The target is the ATPase subunit of an iron ABC transporter from Nautiliaceae. The site is a patch of helices and loops where hydrophobic side chains lie among charged ones, and the binder is a 90-residue minibinder that meets it mainly with β-strands.

Target sequence: MRFVVENLRFCYKSDKILDDISFELKRGDVVAILGVNGAGKSTLLKTIAKVVKPKKGTVYLGEEDIHKLDFSELGKKIGYVNQKSEGGYLNVFDTLLLGRKIYFKSSPKKEDLKRVEDILDKLDLKNKAFTPTNELSGGELQKVVIARALLQESEVLLLDEPTNNLDIKNQVEVLKLVREFSKEKKILSILVMHDINLALRFCDKFIFMKDGKIEAEGGREIITAELIKKIYNIDVDICSYRGIDVVVFKN

Starting binder: MEIYKSDNYYFFVIEVNGKEYFVTMGKDEKDKYRGSAISPDDKPVVFELINNKLIIRDEDGKEKEFKISSGSLEDSLEEIIEKIKEFLEE

Predicted starting complex, target first:
């Protein structure tokens, strides 16, 4: 099944923020959206998720225009995680369980409880299951918020800077969680990211944005010194270390 | 009422004023018993049990304290359920 964005445009007041965005992705891909600040990356995710209304364009999942779906049906197709997350009075267990809410008729089933138990084990958070989320560290809270979105099991998951303000250990853990779950459940995951080297390590496809437009898209092969110079105006080398490509800044 | 027990928590459903609430509760990392009662159509209620004192609160700042006969969750479960229902009925 294919995910298609066609001729997507979004304006804020008189400013073009997204200027005729088109691309195509497929189920199970882990996709990085990269580019300088102000390129329109977060706005692209918000527009796809219908958090903001596009001026023009369509978003298809298969043959279905998902922007015509009601809120409940859209939530089964698209999960969205905003850049900022805040903890609250609910504990970790219940926060995760509410990721299954769209599947409840009246109350959760044993299957939903089991899903929460399994992801708590994977996150290494079993001992904090009944800790209120406002008592978690930023890294712990981010893992819980992302896990809640993964438990929704939407066909497409949109993550806006999911590793922002995390230390390197938590950044790696979050990206591993997203990749593993996306591959297992065949979820298309689209991440706005800043770190090219983390994207190279954890993502399959790359979309580079500049000035509200797509400058390049494709697999790892599109990431060249020439492209990086064009997008970021910096000089780099692309090196290979143990079969993994790495961007090295020249200065 | 059927109570689901796992290694570290309890789950069950109660009915108050025609609404169903699902209740989860267990220990946090500091050995405090904590839980919540959640309904699709109502705001959540949270609670904690410390040394035979059950504190129940909602997001609007309503809070009540109850004395529980035993500090053990397993021995106090029915009493805790009764107090949660009492809080929700108000």
């Amino acid at each position: 099944m294919r995910f298609v964005v066609e001729n997507l445009r979004f304006c804020y007041k008189s400013d073009k923020i997204l200027d005729d965005i088109s691309f195509e992705l497929k189920r199970g891909d882990v996709v990085a959206i990269l580019g300088v600040n102000g390129a329109g990356k977060s706005t692209l995710l918000k527009t796809i998720a219908k958090v903001v209304k596009p001026k023009k364009g369509t978003v298809y999942l298969g043959e279905e225009d998902i922007h015509k779906l009601d809120f409940s049906e859209l939530g089964k197709k698209i999960g969205y995680v905003n850049q900022k997350s805040e903890g609250g009075y609910l504990n970790v267990f219940d926060t995760l369980l509410l990721g299954r809410k769209i599947y409840f008729k009246s109350s959760p089933k044993k299957e939903d409880l089991k899903r929460v138990e399994d992801i708590l084990d994977k996150l290494d958070l079993k001992n904090k299951a009944f800790t209120p989320t406002n008592e978690l560290s930023g890294g712990e809270l981010q893992k819980v918020v992302i896990a809640r979105a993964l438990l929704q099991e939407s066909e497409v998951l949109l993550l806006d800077e999911p590793t922002n303000n995390l230390d390197i250990k938590n950044q790696v853990e979050v990206l591993k969680l997203v990749r593993e779950f996306s591959k297992e459940k065949k979820i298309l995951s689209i991440l706005v990211m800043h770190d090219i080297n983390l994207a190279l390590r954890f993502c399959d496809k790359f979309i580079f944005m500049k000035d509200g437009k797509i400058e390049a898209e494709g697999g790892r092969e599109i990431i060249t010194a020439e492209l990086i110079k064009k997008i970021y105006n910096i000089d780099v080398d692309i090196c290979s270390y143990r079969g993994i490509d790495v961007v090295v800044f020249k200065n | 009422m059927e109570i689901y027990k796992s290694d570290n928590y309890y789950f069950f459903v109660i009915e108050v004023n025609g609404k169903e609430y699902f209740v989860t509760m267990g220990k946090d990392e500091k050995d405090k018993y904590r839980g919540s009662a959640i309904s699709p159509d109502d705001k959540p209620v949270v609670f904690e049990l410390i040394n035979n004192k059950l504190i129940i609160r909602d997001e609007d700042g309503k809070e009540k304290e109850f004395k529980i006969s035993s500090g053990s969750l397993e021995d106090s479960l029915e009493e805790i359920i009764e107090k949660i229902k009492e809080f929700l009925e108000e």

All structures and outcomes here are computed predictions, with no experiment behind them.

At the start, binder Y4, F11 and F22 together cover target L97, F104, P108, K110 and L113. Binder Y9 lies against target F93 and F130 and hydrogen bonds to E117. Binder T24 and S36 both hydrogen bond to target D94, and binder R34 forms a salt bridge with target E135. Each step mutates the best design so far and is judged against it.

The first step pairs Y4E in strand 1 with F11L in strand 2, and the prediction against this target is unfavorable. Binder Y4 rests on target K110 and L113, whereas the glutamate finds no lasting partner, even with that lysine nearby. The leucine keeps target L113 but loses P108. Both mutations remove aromatic surface, a plausible cause, though their effects can't be separated here. Neither is kept.

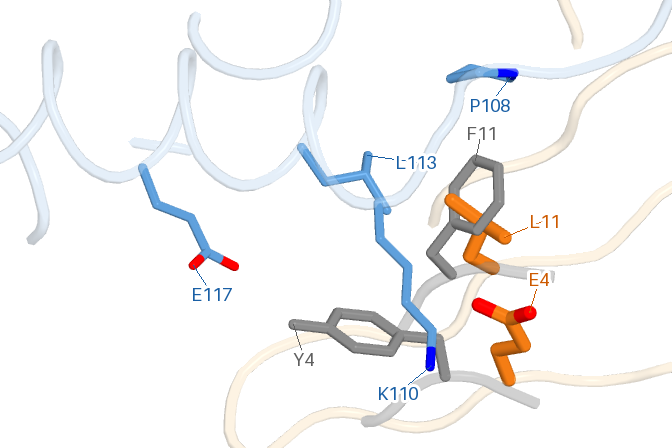
Binder Y4E and F11L, with old side chains in gray, new ones in orange, and target P108, K110, L113 and E117 in blue. Only one of the repeated predictions is pictured each time, with dashes for its possible hydrogen bonds; the text follows the consensus of the predictions, so the two can differ.

Next comes F11Y alone. Due to this mutation, the predicted interaction is undermined. The tyrosine still touches target L113 but lets go of P108, while binder Y4 loses target L113 and binder F22 loses target F104. My reading is that making room for the hydroxyl unsettles the neighbouring rings in this design. F11 stays.

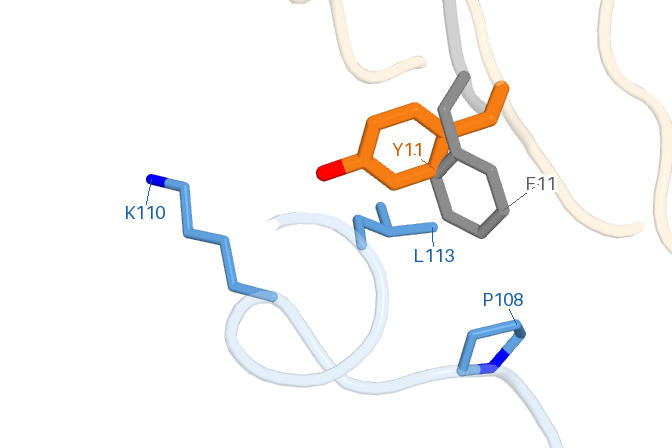
Binder F11Y beside target P108, K110 and L113.

The status of R34A, in strand 4, is a predicted affinity far below that of the best design so far. The arginine lies along target P132 and pairs its charge with E135, and alanine is too short and uncharged to stand in for it. The mutant can't be placed reliably on the target, so there are no new contacts to inspect, but that suggests R34 is an anchor. The arginine is retained.

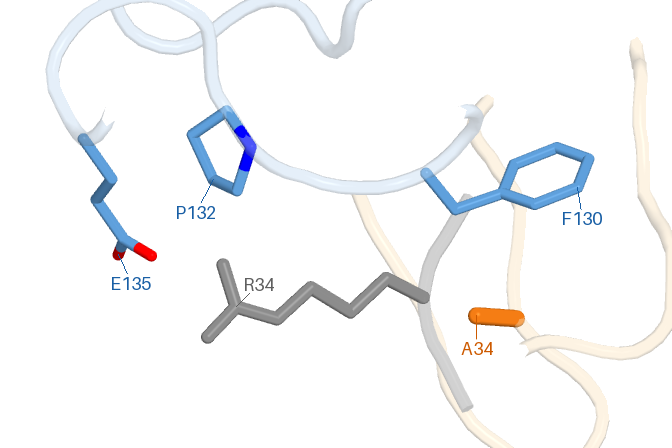
Binder R34A with target F130, P132 and E135.

The way I see it, F22W in strand 3 is a gain for predicted binding. Phenylalanine here contacts target L97, F104 and P108. Tryptophan gives up L97, holds the other two and adds S107, and binder T24 also picks up target F130. The larger ring probably covers this target loop more fully, and proline makes a good partner for a flat aromatic face. F22W is carried forward.

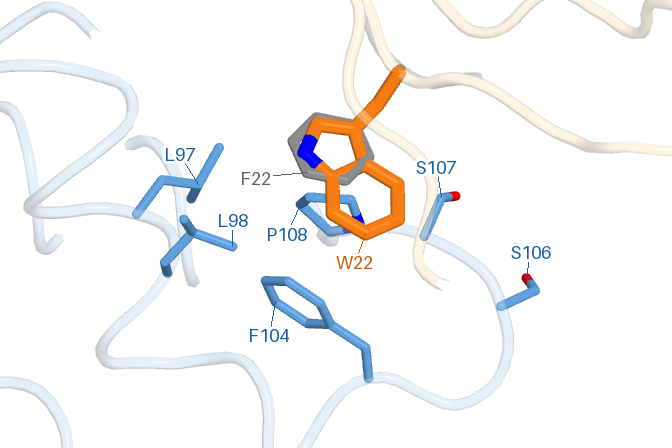
Binder F22W among target L97, L98, F104, S106, S107 and P108.

Under K27P in strand 3 and E59M in a loop, modelled binding to the target is essentially unaffected. Binder position 27 only grazes target F130 as either residue, and methionine leans on target Y89 as the glutamate does. Binder D28 gains a hydrogen bond to target T131 but also comes near the like charge of E135, so those effects may cancel. The pair is left behind.

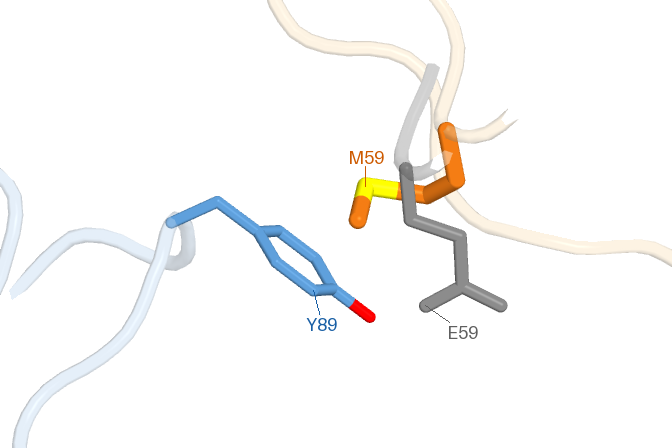
Binder E59M next to target Y89.

For the loop mutation D7E, the prediction against the target is no real effect. Neither side chain makes a persistent contact, so lengthening the acid by one carbon has little to act on. The best design so far still carries only F22W.

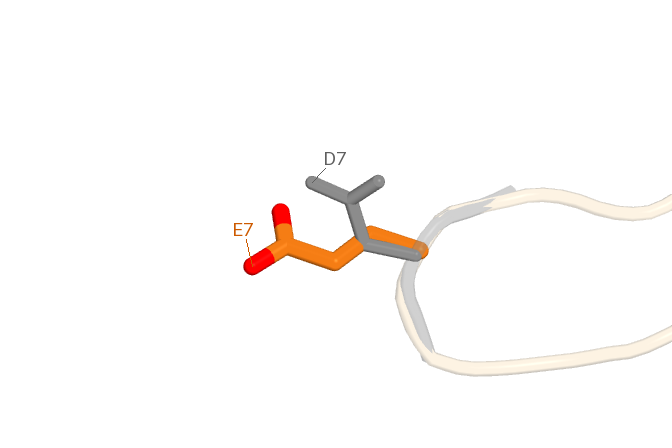
Binder D7E, with no target residue near enough to be drawn.

With K27P on its own, the predicted interaction is undisturbed. The glancing contact with target F130 remains, and binder D28 again bonds to target T131 while approaching E135. That ties the D28 change to the proline, perhaps through its restricted backbone, but it brings no net benefit and K27 stays.

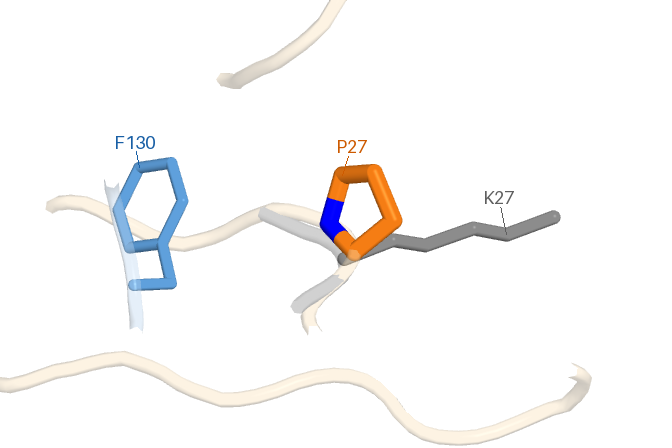
Binder K27P near target F130.

The next step combines N8S in a loop with Y9E in strand 2, and its status is sharply diminished predicted affinity. Binder N8 only brushes target K126 and F130, so the serine has little to lose. At position 9, glutamate keeps target F130 but gives up F93 and the hydrogen bond to E117, setting a negative charge beside that acid instead. I suspect Y9E does most of the damage, although the pair doesn't isolate it. Both are dropped.

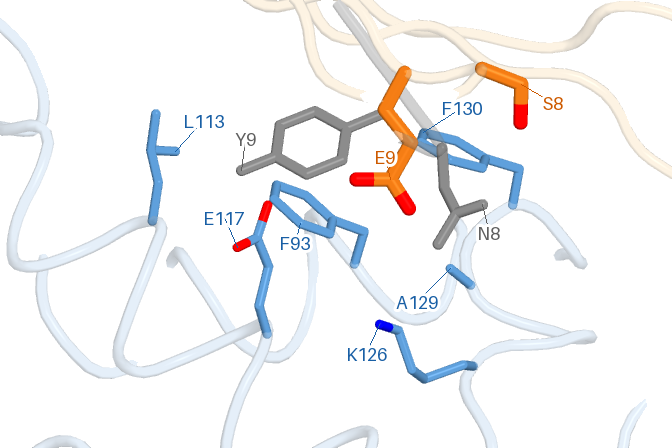
Binder Y9E and N8S with target F93, L113, E117, K126, A129 and F130.

As I read it, V46L in strand 5 is a loss for predicted binding. Both side chains sit against target Y89, and binder R57 and D58 even gain backbone hydrogen bonds to that tyrosine. However, binder R34 comes off target P132. The longer leucine may nudge the sheet out of position, and valine generally suits a strand better, but the contacts don't settle the cause. V46 remains.

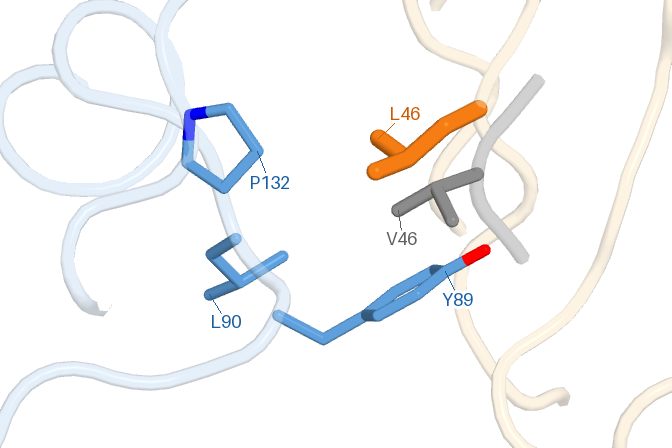
Binder V46L with target Y89, L90 and P132.

Under Y9F, binding to the target is predicted to be worse. This is a useful comparison because the ring still contacts target F93, E117 and F130, and only the hydroxyl is removed. Its hydrogen bond to E117 goes with it, and binder T24 slips off target F130. Binder S6 picks up a bond to target E117, apparently without making up the difference. I infer that the hydroxyl contributes in its own right, and Y9 is kept.

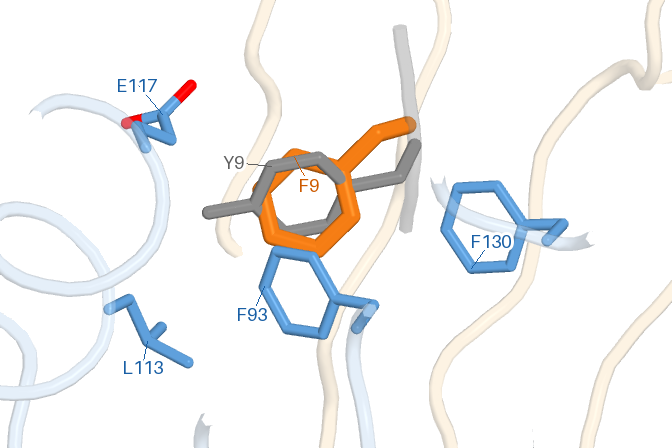
Binder Y9F facing target F93, L113, E117 and F130.

For M1P with P40L, both in loops, the prediction against the target is favorable. Binder position 1 has no stable contact before or after. Position 40 has none as proline, but as leucine it reaches target K101, F104 and S106, and binder W22 adds target L98. Leucine can pack against both a phenyl ring and the carbon stem of a lysine, so it probably extends the hydrophobic patch around W22. That makes P40L the likelier contributor, though neither mutation is tried alone. Both join F22W in the best design so far.

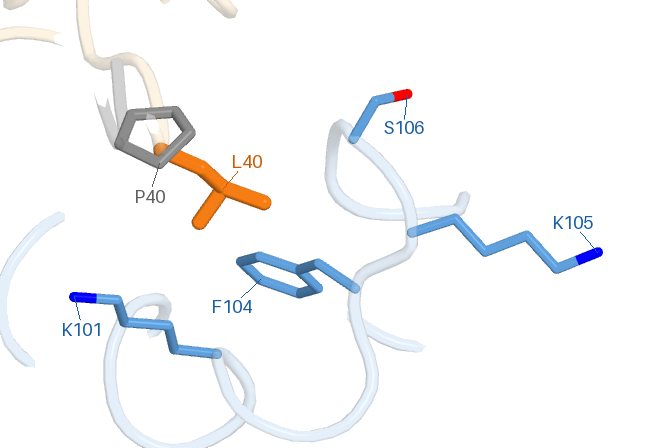
Binder P40L with target K101, F104, K105 and S106.

F11Y now returns on this updated design, and it leaves the predicted interaction about where it was. The tyrosine keeps both target P108 and L113 and hydrogen bonds to the P108 backbone. That bond may only repay the cost of taking a hydroxyl out of water. Since the same mutation loses P108 and does worse in the starting design, its effect seems to depend on the surroundings, which now include binder W22 and L40. It is not adopted.

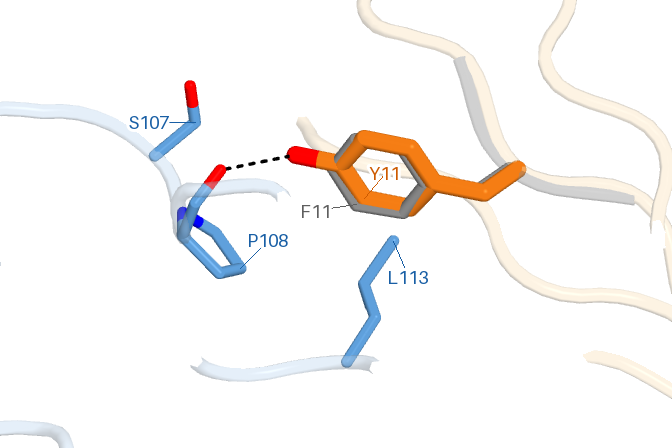
Binder F11Y beside target S107, P108 and L113.

The status of W22I with R34W is a predicted affinity greatly reduced from the best design so far. Isoleucine replaces the broad ring that spans target L98, F104, S107 and P108, and tryptophan removes the charge that pairs with target E135. No dependable bound arrangement emerges. The R34A result suggests that losing the arginine could be enough, so I can't say how much W22I adds. Neither is carried forward.

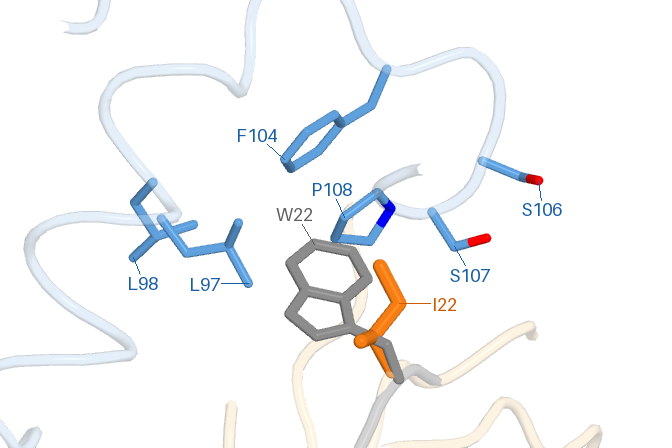
Binder W22I laid onto the earlier design's pose, with target L97, L98, F104, S106, S107 and P108.

To my eye, F11I in strand 2 with S36E in strand 4 is a large loss for predicted binding. Isoleucine keeps target L113 and trades P108 for F93. The glutamate reaches target L90 and N91, hydrogen bonding to both the side chain and backbone of N91, but it replaces the serine's bond to target D94 with a close approach between two acids. Repulsion there, the missing ring at position 11, or both probably outweigh the new bonds. The pair is discarded.

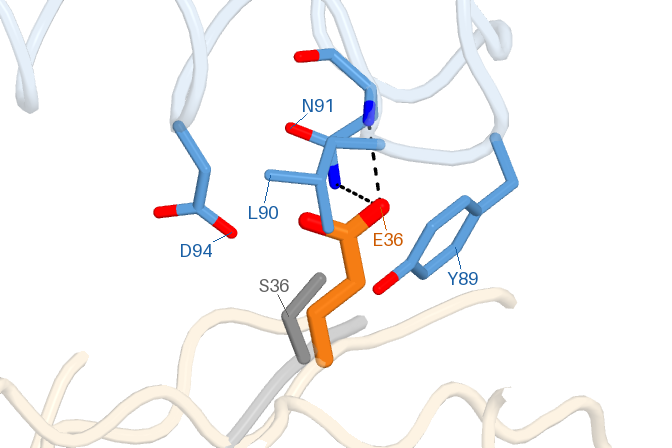
Binder S36E with target Y89, L90, N91 and D94.

The best design overall carries M1P, F22W and P40L. It is predicted to bind far better than the start, and its interface is modelled with confidence.

Final binder: PEIYKSDNYYFFVIEVNGKEYWVTMGKDEKDKYRGSAISLDDKPVVFELINNKLIIRDEDGKEKEFKISSGSLEDSLEEIIEKIKEFLEE

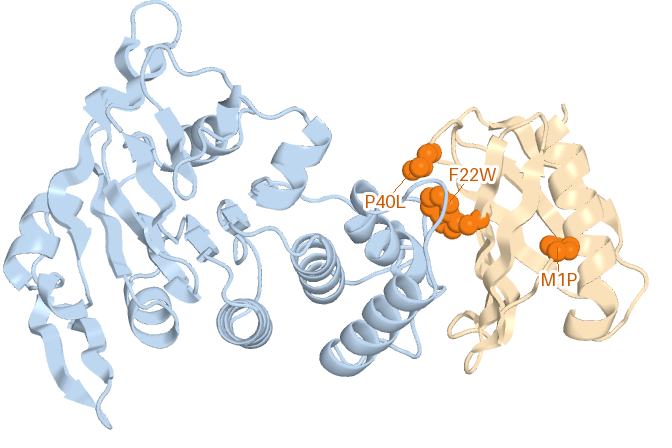
The whole final complex, with the target in pale blue, the binder in pale orange and the side chains that differ from the start as orange spheres.

For this target, the predictions favor broad hydrophobic coverage of the stretch from L98 to L113. On the binder, that means tryptophan at 22, probably helped by leucine at 40, and aromatic rings at 4 and 11, although those two rings are only ever removed in paired mutations. Phenylalanine is the safer choice at 11, where tyrosine is at best neutral. At position 46, against target Y89, valine is preferred to leucine.

The predictions also favor a suitable partner for each of three target acids: binder R34 for E135, binder Y9 with its hydroxyl for E117, and the small hydroxyl residues T24 and S36 of the binder for D94. The largest predicted losses all come in variants that either replace R34 or put a glutamate beside one of those acids, so those are the changes to avoid. The mutations tried at binder positions 7, 27 and 59 make little difference, and extra hydrogen bonds elsewhere don't appear to compensate for disturbing the main packing and polar contacts.